Engineer: The target is a DUF7673 domain-containing protein from Methylococcaceae, and the chain shown may be only one domain of it. The binder is an antibody Fv, one heavy and one light variable domain. Residues are numbered sequentially along each chain shown, not by an antibody scheme.
Target sequence: MAAYDPADTHEEDRNQAVNEFLHRLNAFDAERQSALEAGVPALGRLAKIAGGDTGQASKVRRFLLGLYNGPRFPFVLTELRGLDKQLFEDCMSVLRLDARATIKEVHQYFTNGSDLFEKWAKLESKR
Starting binder, heavy then light: VH: EVQLVESGGGLVKPGGSLKLSCAASGFTVSDYSMSWVRQTPEKRLEWVAMIKSKGDETYYPDSVKGRFTISRDNAKNTLYLQMSSLRSEDTAMYYCARIDWFGQFDYWGQGTLVTVSA VL: DIQMTQSPASQSASLGESVTITCLASQTILVILAWYQQKPGKSPQLLIYATSVLADGVPSRFSGSGSGTKFSFKISSLQAEDFVSYYCQQHYNEHSTFGGGTKLEIK

Predicted complex (target, then binder):
Amino acid sequence: MAAYDPADTHEEDRNQAVNEFLHRLNAFDAERQSALEAGVPALGRLAKIAGGDTGQASKVRRFLLGLYNGPRFPFVLTELRGLDKQLFEDCMSVLRLDARATIKEVHQYFTNGSDLFEKWAKLESKR
Amino acid sequence: EVQLVESGGGLVKPGGSLKLSCAASGFTVSDYSMSWVRQTPEKRLEWVAMIKSKGDETYYPDSVKGRFTISRDNAKNTLYLQMSSLRSEDTAMYYCARIDWFGQFDYWGQGTLVTVSA
Amino acid sequence: DIQMTQSPASQSASLGESVTITCLASQTILVILAWYQQKPGKSPQLLIYATSVLADGVPSRFSGSGSGTKFSFKISSLQAEDFVSYYCQQHYNEHSTFGGGTKLEIK
């Protein structure tokens, strides 16, 4: 029968603490992955709308521009009240992506994203 | 309707050069990054060049870097691939492809065949 | 460069069955993954982008999922026209790479 060793008890406690820490890191990674899974497709749907010439398209452009550069393009949050339900939900998914995952700037998910967003800015300045 | 039409393929000896063209229509070409993708006889797809919408940045895999040059003429709605120092492993069907917002290739041409053989 | 390992290389199935194709990335690509269909003698056609978003006109029997390094592509209720080749593609950075392809054959 092996002799009791207090160092073995400390090793087990440290292993439990490390495992607990890794579980919390995995939960954070799961939240980030969930935000990406919903947010990137939602961003794509919003971008399709942003190219149009409707009132919904203009609101979506201003919402995305606000994420892109808030100081240049301040966004009035109450404009979200005028969005169709699906567009509203897509905006929420993009907000979660931007705020909870925060892996890239919103325009950096797009190839040529800076040019795309500046094209949208021109559309808004003409209105 | 979006259309991409490749041309300029053919038979060339190892060490030779060839220039491919891609005529684009049905969209504002200057809004898009463009790419060349090849398919080998073994049916593998390999990206070989990418050019940003303004033509100011180009990217290549190590397998073709220094030998291939992608370029574009937005006024003519045309994409080019200049190939030099060609090798037998460059034998493939070469496709012109449009890059959509997230980097996927949403439209492809029919391809032009390049055969590199002694 | 990011390596994409696609499996299986070949798969047999019957009409009406479901199949799943897997792509593994050598490092995280977040959700920046696309799936293509290629019919014999034709160029590839985009089916899915951003892991799970169907391209316009693509039937709902096609679906995609995954994130990070492991991605799946599923065809439910296989139709005769589905027995062709499929490829995944990452474009997380400027150096896009493709999986090796999967040829789907009818039993």
Where does this binder sit?

Analyst: On a mostly helical face of the target, running from Gln33 to Lys48 and on to Tyr109 through Lys119, with a loop at Ile103 and Lys104. Heavy Trp101 and Phe102, in CDR-H3, lie at the centre. Trp101 packs against target Ala47, Lys48, Phe110 and Leu116, and Phe102 against Val40, Leu43, Gly44, Tyr109 and Phe110. Light Leu30 and Val31, in CDR-L1, cover Leu36, Glu37, Val40 and Ile103. Charge pairs frame this: heavy Asp31 with Lys119, light Asp56 with Lys48. Everything here, structures and outcomes alike, is computed: a structure prediction model's interface score sets each verdict, and no assay has tested any of it.

Engineer: That start is our first baseline. I would appreciate it if you could let me know whether heavy S33H with heavy K52A tends to improve or spoil binding to the target.

Analyst: It is predicted to do neither, so the baseline stays. In CDR-H1, Ser33 hydrogen-bonds to target Asn112, and His33 does the same. In CDR-H2, Lys52 only grazes Asn112, and Ala52 has no steady contact. Around them, heavy Ser53 gains a hydrogen bond to Asn112 and the backbone of heavy Asp100 one to Thr111, while Asp31 loses its salt bridge and Ile99 its packing on Thr111. The gains and losses plausibly cancel.

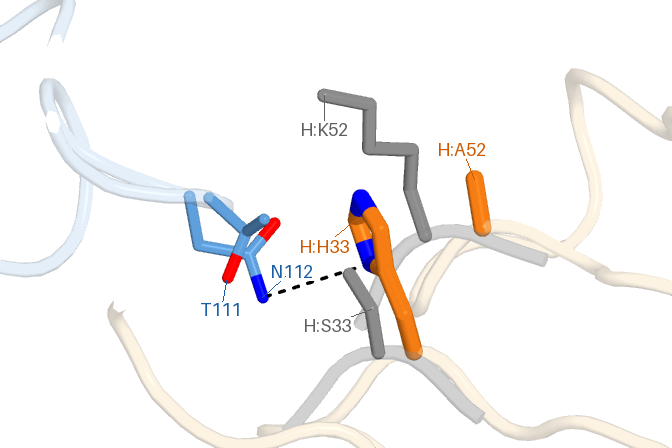
Heavy S33H and K52A near target Thr111 and Asn112, with the old side chains gray, the new ones orange and the target's residues blue. Throughout, dashed lines are the polar contacts of just the one model drawn; the text counts only contacts that most of the models share.

Engineer: Now the light chain. Would Y49T with S52H be a step backward for this binder?

Analyst: Yes, predicted binding worsens, and the baseline is kept. Tyr49 is a framework residue that hydrogen-bonds to target Lys48, while Ser52, in CDR-L2, lightly touches Pro41. In the mutant the model places neither new residue reliably. Threonine is much smaller than tyrosine and may not reach Lys48, though the pair can't show which mutation does the harm.

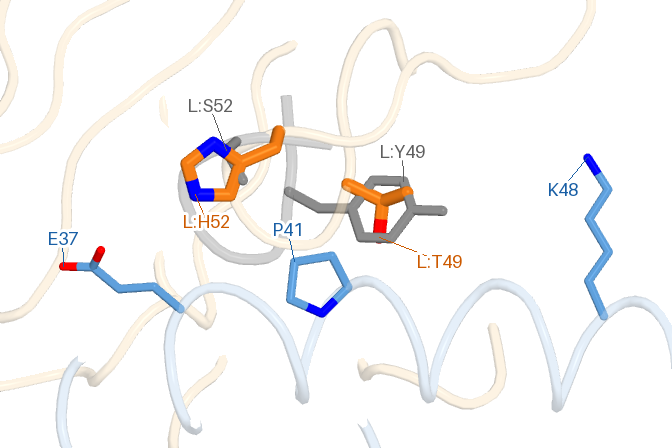
Light S52H and Y49T near target Glu37, Pro41 and Lys48.

Engineer: What does heavy I99Y, together with light S52K, do to binding?

Analyst: Nothing notable; predicted binding holds steady, and so does the baseline. Heavy Ile99, in CDR-H3, packs on target Thr111, whereas Tyr99 merely brushes it. Light Lys52 does more than serine did: it packs on Glu37 and its side chain hydrogen-bonds to that residue's backbone. Heavy Ser53 also picks up a hydrogen bond to Asn112, and heavy Lys54 packs on Asp115. Lysine beside an acidic glutamate is sensible chemistry, but the contacts don't say why it brings no net gain.

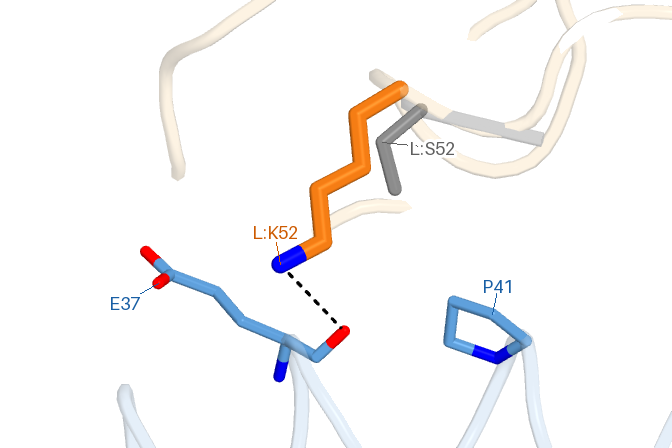
Light S52K near target Glu37 and Pro41.

Engineer: True or false: heavy F102Y with light V31T strengthens binding to the target.

Analyst: False; binding is predicted to get much weaker, so the baseline is unchanged. Phe102 fills a greasy patch made by target Val40, Leu43, Gly44, Tyr109 and Phe110, and light Val31 packs on Leu36, Glu37 and Val40. Neither replacement gets a trustworthy position. Both mutations put a hydroxyl among mostly nonpolar neighbours, a likely cost, but their shares can't be separated.

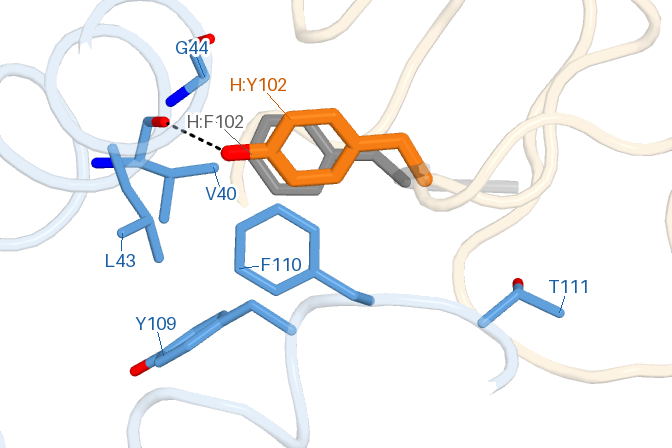
Heavy F102Y near target Val40, Leu43, Gly44, Tyr109, Phe110 and Thr111.

Engineer: Would you kindly tell me whether heavy F102Y, this time with light Y92F, is a gain or a loss for binding, in your view?

Analyst: Seemingly a loss, by the prediction, though a less severe one than the last; the baseline stands. Phe102 again gives up its well-packed place for a tyrosine the model can't settle. Light Tyr92, in CDR-L3, has only a faint contact with target Lys104, and Phe92 isn't placed dependably either. Tyr102 now appears in two losing mutants, which fits the idea that its added polarity is unwelcome, without proving it.

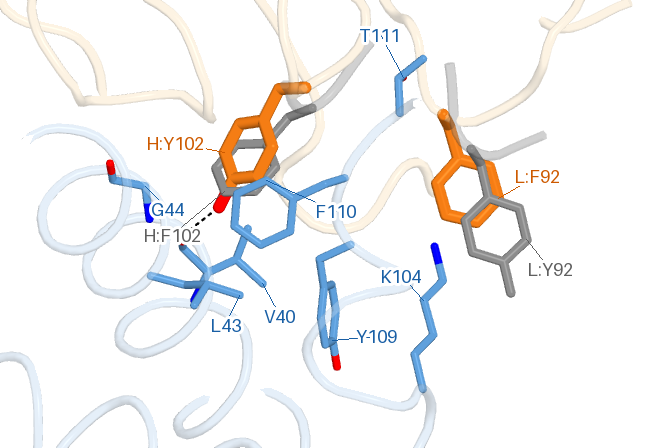
Heavy F102Y and light Y92F near target Val40, Leu43, Gly44, Lys104, Tyr109, Phe110 and Thr111.

Engineer: I would also like to know whether heavy K54N with light A50Q tends to improve or spoil binding.

Analyst: It tends to spoil it, and the predicted drop is large, so the baseline remains. Heavy Lys54, in CDR-H2, sits close to target Asp115, and light Ala50, in CDR-L2, lies against Val40 and Pro41; both contacts are slight. Neither Asn54 nor Gln50 has a dependable pose. Asparagine lacks the positive charge that suits Asp115, but such light contacts don't account for so large a loss.

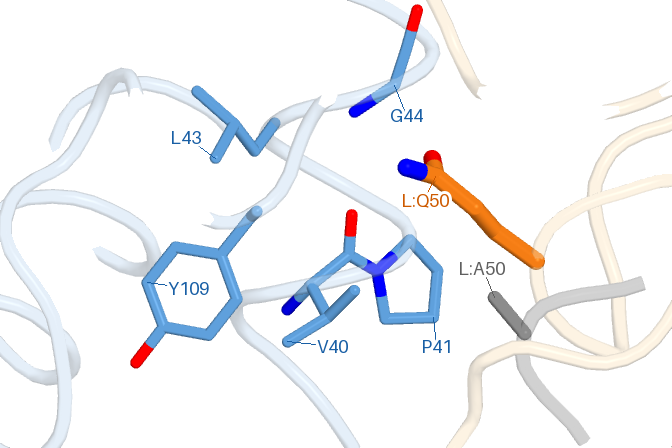
Light A50Q near target Val40, Pro41, Leu43, Gly44 and Tyr109.

Engineer: Would heavy W101D with heavy F102N be a step backward?

Analyst: Yes, binding is predicted to worsen greatly, and the baseline holds. Trp101 packs on target Ala47, Lys48, Phe110 and Leu116 and shares a backbone-to-backbone hydrogen bond with Thr111; Phe102 fills the neighbouring patch. With Asp101 and Asn102, the model finds no reliable arrangement for either. Two large aromatic side chains give way to small polar ones, probably leaving the greasy surface uncovered.

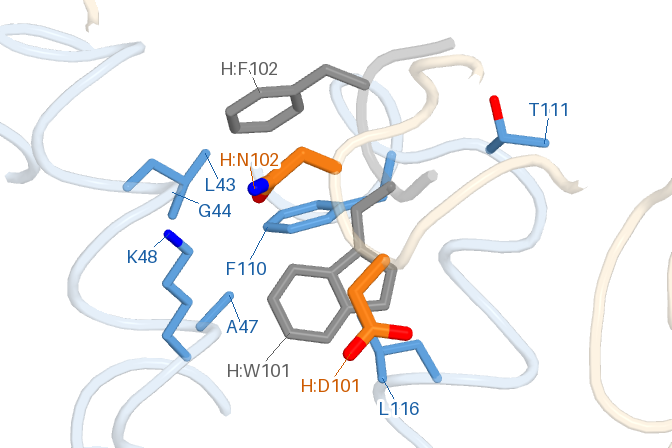
Heavy W101D and F102N, laid onto the earlier design's pose, near target Leu43, Gly44, Ala47, Lys48, Phe110, Thr111 and Leu116.

Engineer: What do heavy I99R and heavy D100N do to binding?

Analyst: Together they weaken it, according to the model, and the baseline stays put. Arg99 only skims target Thr111, where Ile99 packed. Asn100 gains a backbone hydrogen bond to Thr111, which Asp100 had barely touched, and light Val53 now packs on Arg45. Losing the Ile99 packing isn't a full explanation, since Tyr99 lost it too without a net penalty. The contacts leave the cause open.

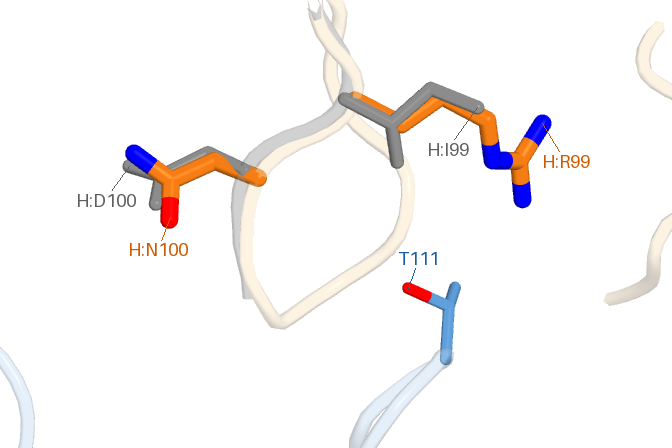
Heavy I99R and D100N near target Thr111, with the old binder laid onto the new pose.

Engineer: True or false: heavy S33N with heavy D100Y strengthens binding.

Analyst: True, binding is predicted to improve, and this mutant becomes the baseline. Asn33 keeps the hydrogen bond to target Asn112 that Ser33 made. Tyr100 adds a backbone hydrogen bond to Thr111. Yet the Asp31 salt bridge with Lys119 disappears, as do Ile99's packing on Thr111 and Phe102's on Leu43. Asparagine is a natural polar partner for Asn112, but the contact changes don't clearly explain the gain, nor which mutation brings it.

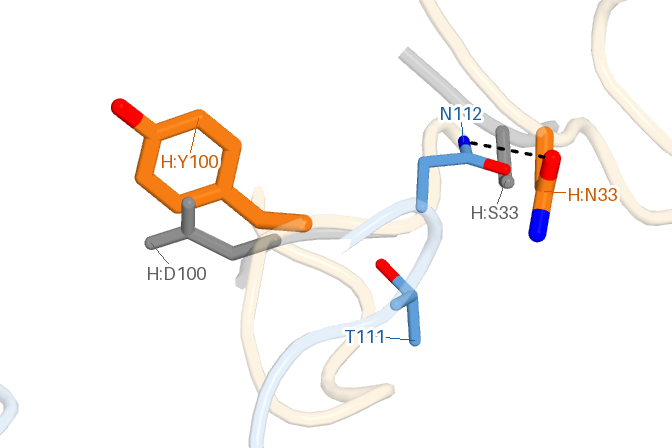
Heavy S33N and D100Y near target Thr111 and Asn112.

Engineer: So heavy Asn33 and Tyr100 carry forward. Is light Y49R with light D56A a gain or a loss against that?

Analyst: Seemingly a loss, and a large one by prediction; the baseline is not replaced. In it, Tyr49 grazes target Lys48 and Asp56 forms a salt bridge with the same lysine. The model settles neither Arg49 nor Ala56. The pair removes a negative charge near Lys48 and adds a positive one, so repulsion is a reasonable suspect.

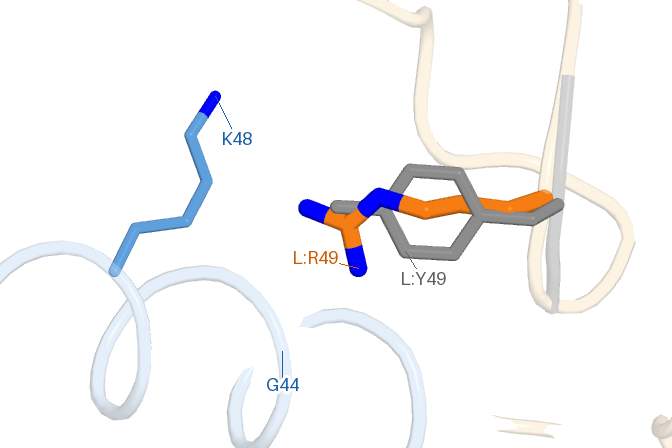
Light Y49R, laid onto the earlier design's pose, near target Gly44 and Lys48.

Engineer: Back to CDR-H3. Does heavy Y100L with heavy F102W tend to improve or spoil binding?

Analyst: It tends to spoil it, badly, in the model's estimate, so the baseline is retained. Tyr100 gives a backbone hydrogen bond to target Thr111, and Phe102 packs on Val40, Gly44, Tyr109 and Phe110. Leu100 and Trp102 both lack a confident placement. Tryptophan is aromatic and greasy, as phenylalanine is, but bulkier, so it may be too big for this spot; Leu100 could share the blame.

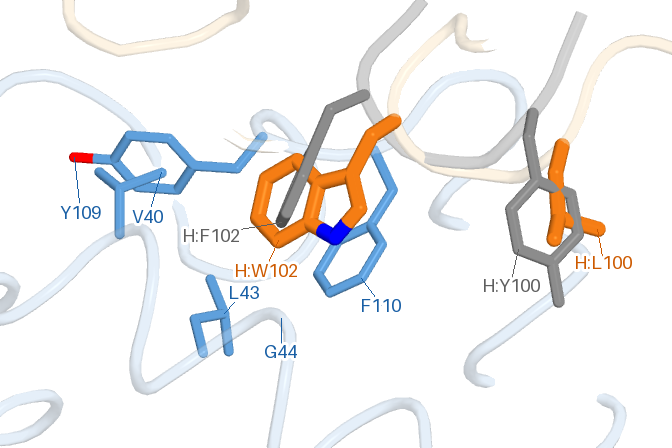
Heavy F102W and Y100L near target Val40, Leu43, Gly44, Tyr109 and Phe110.

Engineer: Would heavy Y100D with heavy W101L be a step backward? It restores the original aspartate at 100.

Analyst: No, a step forward, and a large one by prediction; this mutant is the new baseline. Asp100 now forms a salt bridge with target Lys48, which it did not do in the start. Leu101 still packs on Ala47, Lys48 and Phe110, adds Gly44, gives up Leu116, and keeps its backbone hydrogen bonding to Thr111. Heavy Lys52 gains a side-chain hydrogen bond to Thr111's backbone, and Phe102 packs on Leu43 again. Light Asp56 loses its bond to Lys48, and light Leu30 its packing on Ile103. The opposite charges of Asp100 and Lys48 probably help, but the two mutations are not separated.

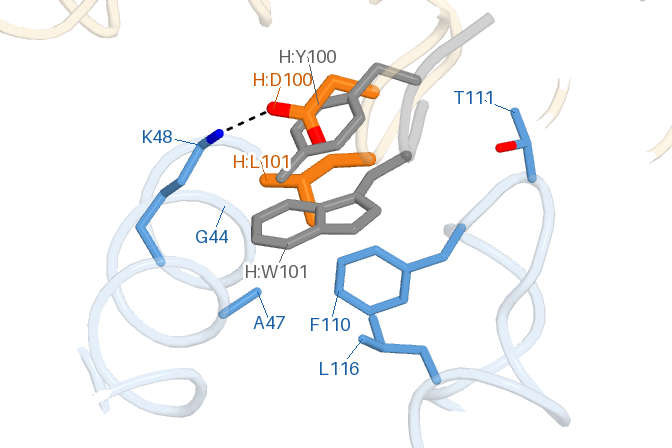
Heavy W101L and Y100D near target Gly44, Ala47, Lys48, Phe110, Thr111 and Leu116.

Engineer: On top of Asp100 and Leu101, what does heavy Q104E with light V31P do?

Analyst: It strengthens predicted binding, and the baseline moves to this mutant. Heavy residue 104, late in CDR-H3, has no steady target contact as glutamine or as glutamate. Light Pro31 keeps Val31's packing on target Val40 and exchanges Glu37 for Leu36. Nearby, light Leu30 now packs on Lys104 and Tyr109, and light Tyr49 on Lys48, while heavy Phe102 releases Leu43. Proline is nonpolar and rigid, which may steady this loop, though credit can't be assigned to it alone.

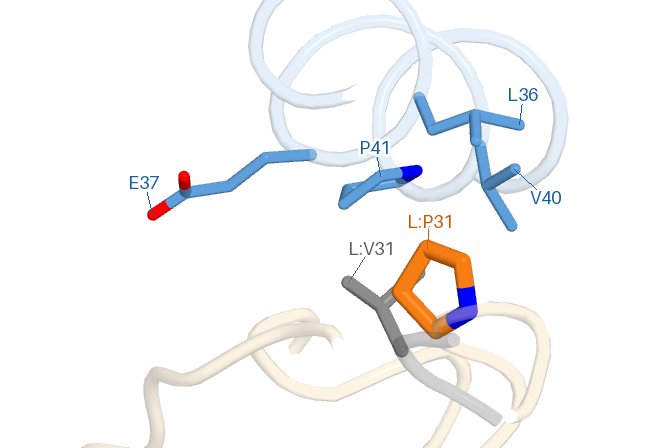
Light V31P near target Leu36, Glu37, Val40 and Pro41.

Engineer: True or false: heavy Y32H with light S52V strengthens binding.

Analyst: False; predicted binding is essentially unchanged, and the baseline stays. Heavy residue 32, in CDR-H1, makes no steady target contact before or after. Light Val52 packs on target Pro41, which Ser52 barely met, and light Ala50 packs there too. Valine suits a proline surface, yet the added contact yields no overall benefit, and the contacts don't show why.

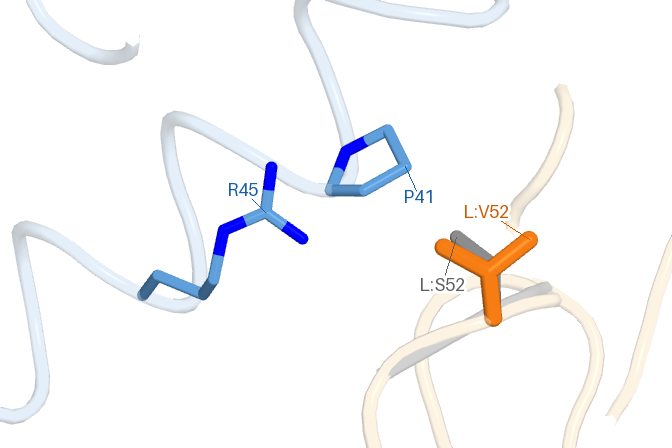
Light S52V near target Pro41 and Arg45.

Engineer: And heavy S53N with heavy F102V: a gain or a loss, in your view?

Analyst: Seemingly a loss, again only as predicted, and the baseline is kept. Asn53, in CDR-H2, gains a hydrogen bond to target Asp115, where Ser53 touched Asn112 and Asp115 lightly. Val102 holds on to Phe110 alone, dropping Val40, Gly44 and Tyr109. Heavy Asp100 loses its salt bridge with Lys48, which light Asp56 takes up, and Leu101 loses Gly44 and Lys48. Valine is smaller than phenylalanine and probably covers too little of the patch.

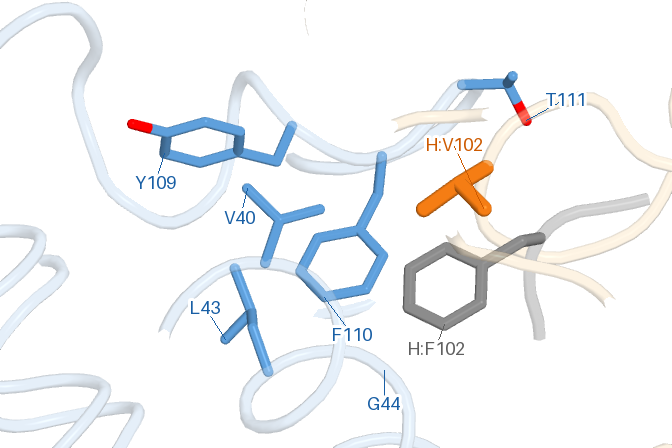
Heavy F102V near target Val40, Leu43, Gly44, Tyr109, Phe110 and Thr111.

Engineer: Which design is the overall best, then?

Analyst: The mutant that brought in heavy Q104E and light V31P. It differs from the start by those two plus heavy S33N and W101L; heavy 100 is aspartate again. It is predicted to bind far better than the start, with a confident modelled interface.
Final binder, heavy then light: VH: EVQLVESGGGLVKPGGSLKLSCAASGFTVSDYNMSWVRQTPEKRLEWVAMIKSKGDETYYPDSVKGRFTISRDNAKNTLYLQMSSLRSEDTAMYYCARIDLFGEFDYWGQGTLVTVSA VL: DIQMTQSPASQSASLGESVTITCLASQTILPILAWYQQKPGKSPQLLIYATSVLADGVPSRFSGSGSGTKFSFKISSLQAEDFVSYYCQQHYNEHSTFGGGTKLEIK

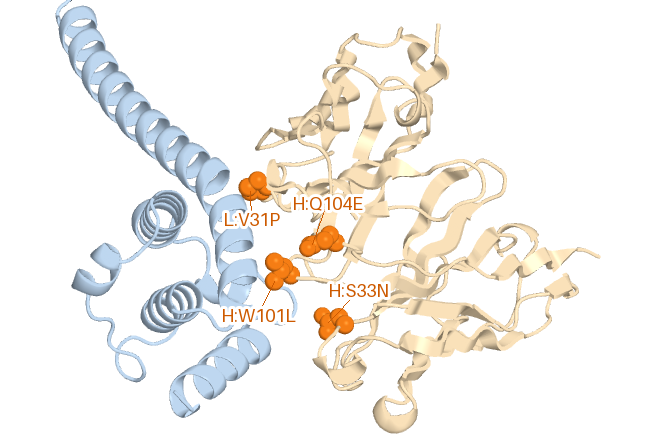
The whole final complex, target pale blue and binder pale orange, with the side chains that differ from the start as orange spheres.

Engineer: What does this target want from a binder?

Analyst: The predictions favor a greasy centre with charges matched around it. Heavy 102 is the clearest case: phenylalanine packs on target Val40, Gly44, Tyr109 and Phe110, and tyrosine, asparagine, tryptophan and valine all appear in losing mutants, though always beside a second mutation. Keep an aromatic ring of that size, without added polarity or bulk. Heavy 101 also favors a nonpolar side chain: leucine sits in the best design, while aspartate belongs to a heavy loser.

Target Lys48 favors a negative partner, either heavy Asp100 or light Asp56. Heavy 100 depends on its surroundings, since tyrosine and aspartate each appear in a winning pair. Avoid positive charge at light 49, where tyrosine has not been bettered. On the opposite side, heavy Asp31 suits Lys119 and heavy Lys54 suits Asp115. Heavy 33 favors a polar residue that can hydrogen-bond to Asn112; serine, histidine and asparagine all do.

On the light chain, Leu30 and Pro31 favor nonpolar cover over Leu36, Val40 and Tyr109, and threonine at 31 occurs only in a losing pair. Small Ala50 is best left alone. Light 52 looks tolerant, with lysine and valine both neutral in their pairs, so new contacts there promise little. Because every mutant changes two residues, testing the mutations singly would be the natural way to firm up these lessons.